The target was an Imm11 family protein from Pseudomonadota, or possibly one domain of it.

Target sequence: MEENQGVTSIARNHKHQYNLGFRISRENVPSIWQWKSSRAVPDYYTPNAFPCVSSRFKEVVERFEPDVHQFFPVAVVDKAKEKIDERWLWVVCNRIDGVDREHTNLFFQNQNLWTSSYKEDGEWKRVRDPKVAFNKQQTEGFHFWRDKHLFGEGIYVSDEGAQALQSENLSALRLQHQETV

The starting design was a 65-residue minibinder: MSYTLKELKKIILEILKKNPKINAKKFKKLLKDVESSNLSKEEKIYEAEKLIVDLFYEIYEDKGQ

Predicted starting complex, target first:
Amino acid sequence: MEENQGVTSIARNHKHQYNLGFRISRENVPSIWQWKSSRAVPDYYTPNAFPCVSSRFKEVVERFEPDVHQFFPVAVVDKAKEKIDERWLWVVCNRIDGVDREHTNLFFQNQNLWTSSYKEDGEWKRVRDPKVAFNKQQTEGFHFWRDKHLFGEGIYVSDEGAQALQSENLSALRLQHQETV
Amino acid sequence: MSYTLKELKKIILEILKKNPKINAKKFKKLLKDVESSNLSKEEKIYEAEKLIVDLFYEIYEDKGQ
Repeated sequence: MEENQGVTSIARNHKHQYNLGFRISRENVPSIWQWKSSRAVPDYYTPNAFPCVSSRFKEVVERFEPDVHQFFPVAVVDKAKEKIDERWLWVVCNRIDGVDREHTNLFFQNQNLWTSSYKEDGEWKRVRDPKVAFNKQQTEGFHFWRDKHLFGEGIYVSDEGAQALQSENLSALRLQHQETV
Repeated sequence: MSYTLKELKKIILEILKKNPKINAKKFKKLLKDVESSNLSKEEKIYEAEKLIVDLFYEIYEDKGQ
């Protein structure tokens, strides 16, 4: 139960700042992660929605976008609290307005936030079948980003970035294609 | 991994305390409107999370334009 406690408490308090692509102060980032499994420490692991990534993963990101993102070192320790590996808590710091306004059926609340619900005249309204589409030209030239106006846990990756990550055959990494128009 | 409404309220109040330039009265009223509504528990959590996002936009002066 002590694994990820520093990560868990601090990360939860800053989840929304992180998910929107704002930088996180170093004092709010844990430095230790306890790995209790006999399995190898994965290349990509998201305890409490904050990716802790291997150096191989970090090197791919830095190749495309040097000095853009934050990477905080996290010591991986075993049950005896002995260091067995190192990972990087990755904060994606590109804030991109990537949602296509013509092909997305969400409400754009206060010109800040795509939302599936809003309050109008004392009544709550909802989108029945929410759909998000990304605009190719709005995302062009960026490789790893958070959407400026979507809140959620999505990290978006260019085709080139995804191909480079896949070529590394990294453990526990999952990539899903997103609609682009 | 999800927050409770109590936890979200605590987070909102802490953000407001740390950022005196923000109109705390506005956000406290919005939070109270969510709490007192007839929304479901899940809907109240969703609306409280939107308030936190709006707070971060205010702090970073990023109006989404």

The site on the target included helical residues R12, K15, H16, Q17 and L20, strand residues between Q109 and R126, and loop residues such as F22, R95, N110 and F151. Nothing was assayed: every structure and every effect on binding was a model's prediction. Each mutant was built from the best design so far, called the parent sequence, and compared with it. All edits were in the binder.

Against the parent sequence, G64V likely tied on predicted binding. Valine added bulk and restricted the backbone in the C-terminal loop, but neither version could be placed reliably on the target, so there were no contacts to compare. The edit was dropped.

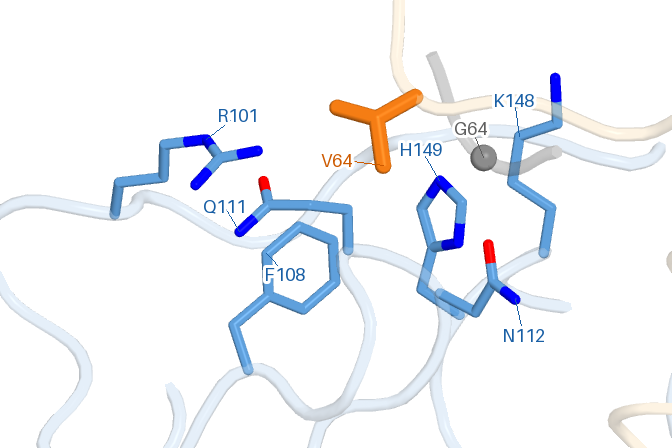
G64V is shown near target Q111, N112, K148 and H149, with the old side chain gray, the new one orange and target residues blue. In every panel, a dashed line is a polar contact in that particular model; the text counts only contacts that most of the models share.

For E49Q+K63Y+Q65N, predicted affinity went down. These edits removed two charges from helix 3 and shortened the terminal loop residue. With the binding geometry still uncertain, contacts could not explain the loss, and the starting design remained the parent sequence.

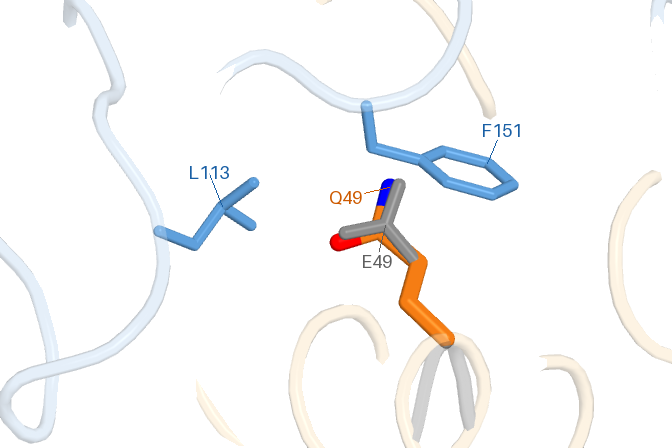
E49Q is shown near target L113 and F151, with the old binder laid onto the new pose.

I52V+D54M made the binder superior to the parent sequence in modelled binding, and both edits were kept. A credible pose now emerged, with V52 in helix 3 resting against target H16 and nearby M54 grazing target Q109, N110 and L113. Replacing aspartate with methionine may have spared the helix the cost of burying a charge, although neither edit was tested alone.

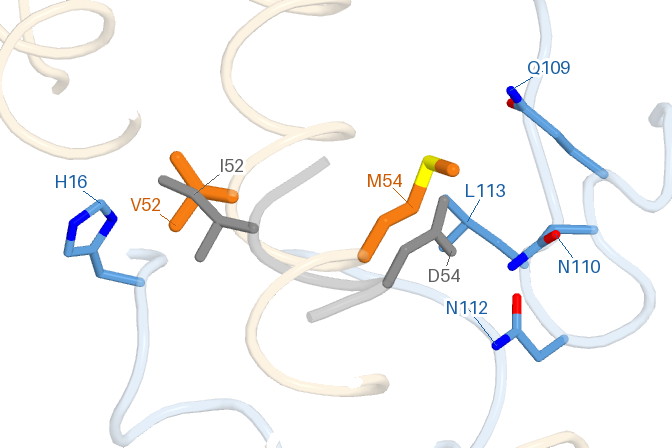
I52V+D54M is shown with target H16, Q109, N110, N112 and L113.

K50R was expected to lower affinity sharply and was rejected. The lysine, in helix 3, had lain against target L113, T115 and F151 while hydrogen bonding to Q109, T115 and the S117 backbone. Arginine preserved the charge, yet the mutant had no dependable pose. Its broad guanidinium group perhaps did not fit where the smaller amine had, a reminder that equal charge does not make residues interchangeable.

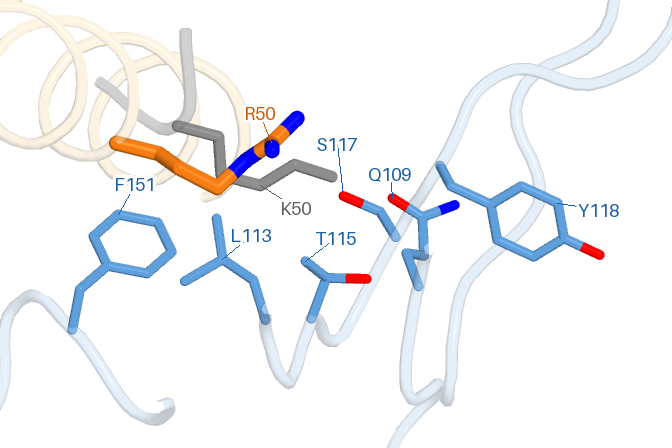
K50R is shown with target Q109, L113, T115, S117 and F151.

The M1Y+E43D mutant was predicted to bind about as strongly as the parent sequence. At the binder's N-terminus, methionine had only brushed target H14, whereas tyrosine met R12 and made a backbone hydrogen bond with K15. In helix 3, the shorter D43 retained the salt bridge to target R126 but lost the packing against it. The changes may have cancelled or simply mattered little, and neither was kept.

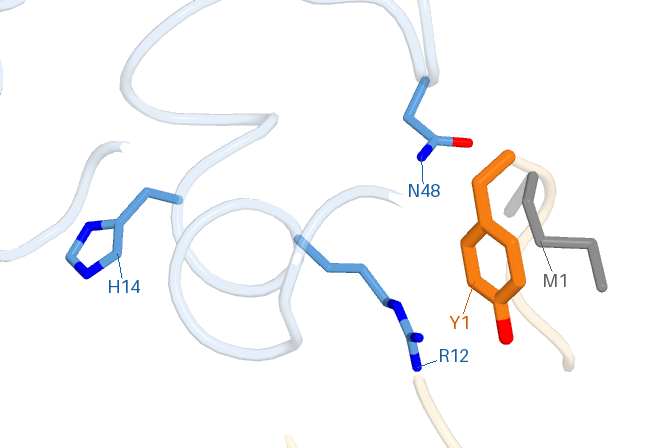
M1Y is shown with target R12, H14 and N48.

Against the parent sequence, E47S+K50W+G64L lost heavily on predicted binding and was discarded. E47 in helix 3 had hydrogen bonded to target S117 and touched W124, while the binder's G64 had made only glancing contacts. The mutant could no longer be placed with confidence. Given the K50R result, bulky tryptophan at position 50 was a plausible cause, though the other edits could have contributed.

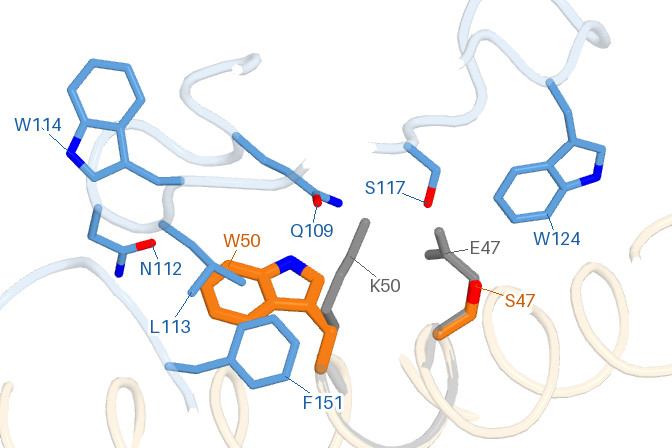
E47S+K50W is shown near target L113, S117, W124 and F151, with the mutant laid onto the earlier design's pose.

For Y57I, predicted affinity went up, and the edit was carried forward. The tyrosine in helix 3 had contacted target N112 and L113 and hydrogen bonded to the K148 backbone. Isoleucine instead settled against target L20 and N112, and the pose shifted. Binder K26 gained a hydrogen bond to target N110, binder E49 reached target F151, and binder V53 reached target H16, while binder Y46 lost its hydrogen bonds to target T115 and S116. The smaller, nonpolar side chain apparently allowed a fit worth more than the bonds given up.

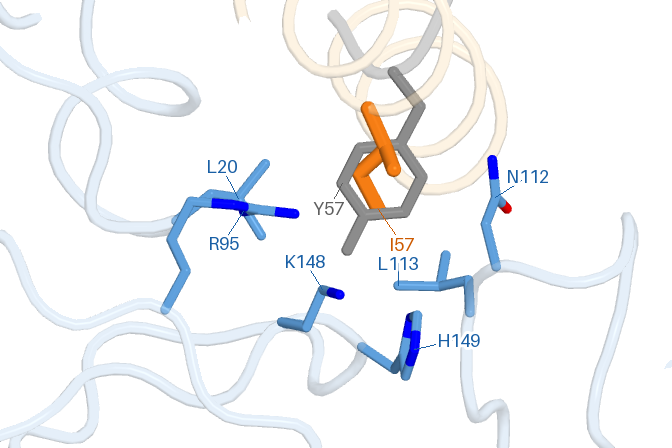
Y57I is shown with target L20, N112, L113 and K148.

V53A left the binder roughly on par with the parent sequence in modelled binding and was not adopted. Valine in helix 3 had touched target H16, L20, L113 and F151. Alanine reached only L113 and F151, and binder K50 also lost contact with F151. The thinner packing did not explain the tie, but the position seemed to tolerate a smaller residue.

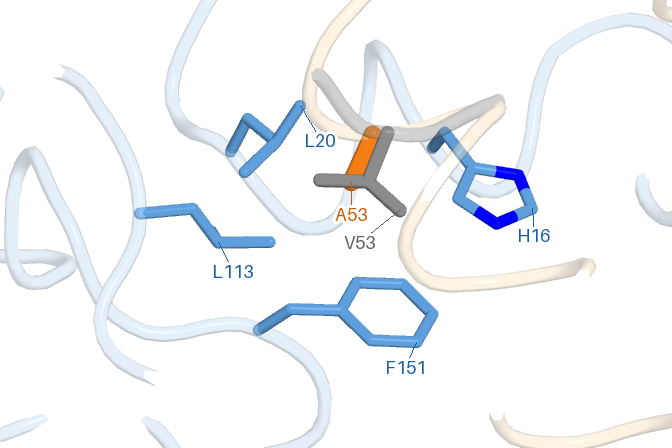
V53A is shown with target H16, L20, L113 and F151.

Y3F+E47Q+E61L was expected to lower affinity and was set aside. Q47 preserved the contacts with target S117 and W124 and added a hydrogen bond to the S117 backbone. However, removing the hydroxyl from binder loop residue Y3 cost a hydrogen bond to the target R12 backbone, and binder E7 lost its salt bridge to that arginine. In helix 3, L61 gave up the salt bridge to target R95. These polar losses probably outweighed the gain.

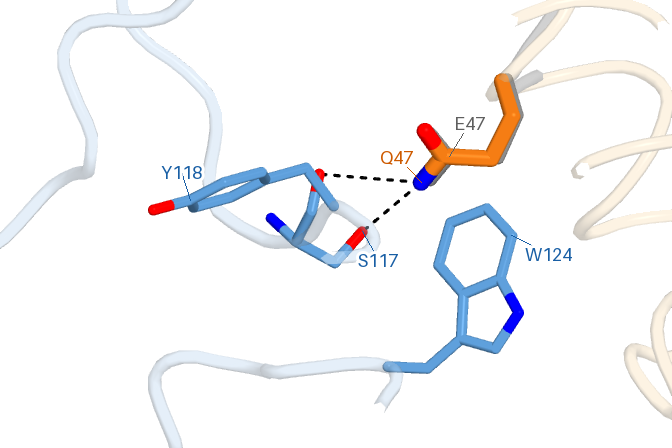
E47Q is shown with target S117, Y118 and W124.

The D33Q+F56S+Y60I mutant was predicted to bind less strongly than the parent sequence, which stayed in place. Q33 in helix 2 still touched target K119 but could not form aspartate's salt bridge. In helix 3, S56 lost the packing against target H16, and I60 kept target F22 but lost both packing and a hydrogen bond with Q17. The salt bridge from binder E49 to target K15 also disappeared. Any of these losses could have mattered.

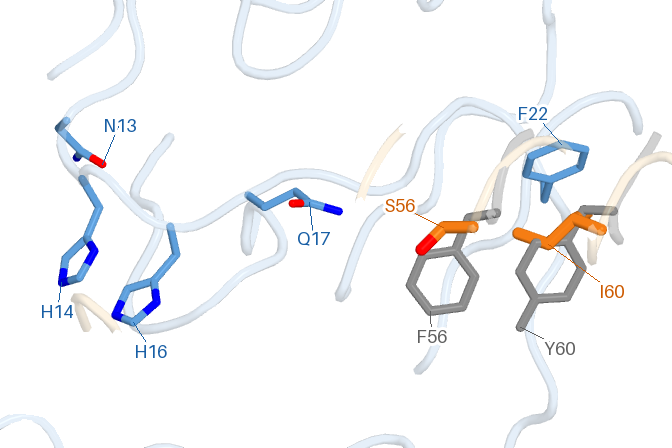
F56S+Y60I is shown with target H16, Q17 and F22.

Against the parent sequence, E49S+E61D likely tied on predicted binding, and neither helix 3 edit was retained. S49 still touched target F151 but lost the H16 contact and the K15 salt bridge, while D61 stayed paired with target R95. This suggested that the K15 bridge was dispensable and that either acid could serve at position 61.

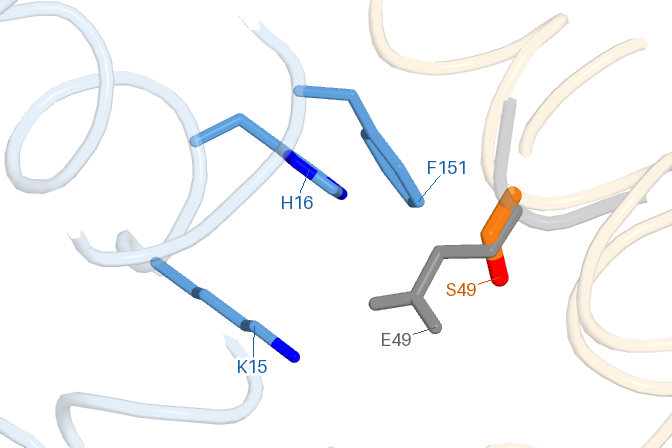
E49S is shown with target K15, H16 and F151.

For S40T+K50H+F56Y, predicted affinity rose, making this the new parent sequence. Binder loop position 40 had no lasting target contact before or after, and Y56 lay against target H16 as phenylalanine had. H50 kept lysine's packing with target L113, T115 and F151 but lost its hydrogen bonds to S117. A compact ring may have fitted where arginine and tryptophan could not, but the contacts did not explain the gain or single out an edit.

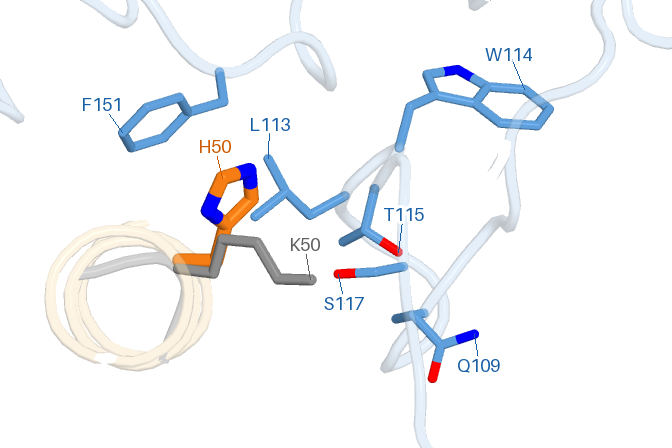
K50H is shown with target L113, T115, S117 and F151.

F27Y+L30Q made the binder far inferior to the parent sequence in modelled binding and was rejected. In helix 2, F27 had only skimmed target N110 and L30 had made no consistent contact, yet the mutant lacked a reliable pose. Direct contacts could not account for so large an effect. One possibility was that the more polar side chains disturbed the binder's own core.

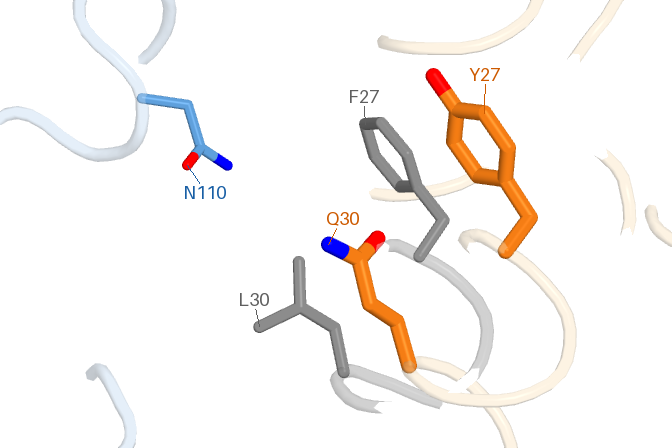
F27Y+L30Q is shown with target N110.

M1S+L39W was expected to raise affinity, and both edits were kept. Binder position 1 remained in only faint contact with the target. At loop position 39, leucine had touched just target W124, whereas tryptophan spread across S117, W124 and R126, although binder E47 lost its own W124 contact. A broad indole ring suits aromatic and arginine neighbors, which could explain the gain, but L39W was not tested separately.

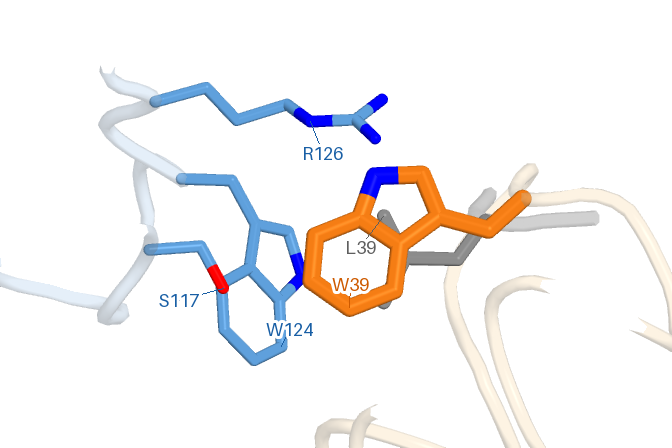
L39W is shown with target S117, W124 and R126.

The V53L+Y56L mutant was predicted to bind far less strongly than the parent sequence and was discarded. In helix 3, L53 held on to target H16 and F151 but lost L20 and L113, while binder position 56 moved from target H16 to Q17. Farther away, binder Y3 and E7 lost their hold on target R12. Extra bulk at 53, loss of the ring at 56, or both may have unseated the helix.

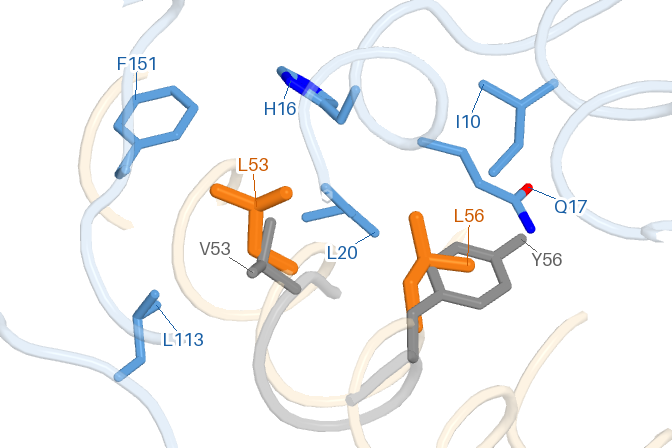
V53L+Y56L is shown with target H16, Q17, L20, L113 and F151.

The best design overall therefore carried M1S+L39W+S40T+K50H+I52V+D54M+F56Y+Y57I. It had a confidently modelled interface and was predicted to bind far better than the start.

Final sequence: SSYTLKELKKIILEILKKNPKINAKKFKKLLKDVESSNWTKEEKIYEAEHLVVMLYIEIYEDKGQ

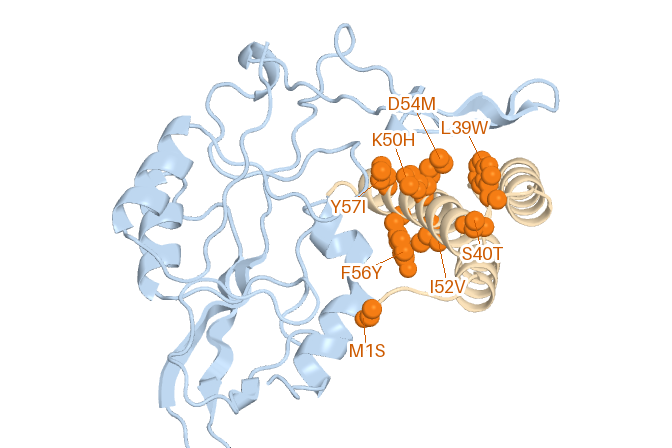
The final complex is shown with the target pale blue, the binder pale orange and side chains that differ from the start as orange spheres.

Against this target, the predictions favored an interface built on binder helix 3. Modestly sized nonpolar residues (V52, V53, M54 and I57) and a compact H50 covered the surface around target H16, L20, L113 and F151. Aromatic rings at binder positions 56 and 60 suited target H16, Q17 and F22, as tryptophan at 39 suited target W124 and R126. Around this center, acids at binder positions 7, 33, 43 and 61 paired with target R12, K119, R126 and R95, respectively, and binder Y3 added a hydrogen bond to the R12 backbone.

The predictions tolerated alanine at 53, serine at 49 and shorter acids at 43 and 61. They disfavored arginine at 50, along with combinations that put tryptophan there, enlarged 53, removed the rings at 56 and 60, neutralized 33 or 61, or made 27 and 30 more polar.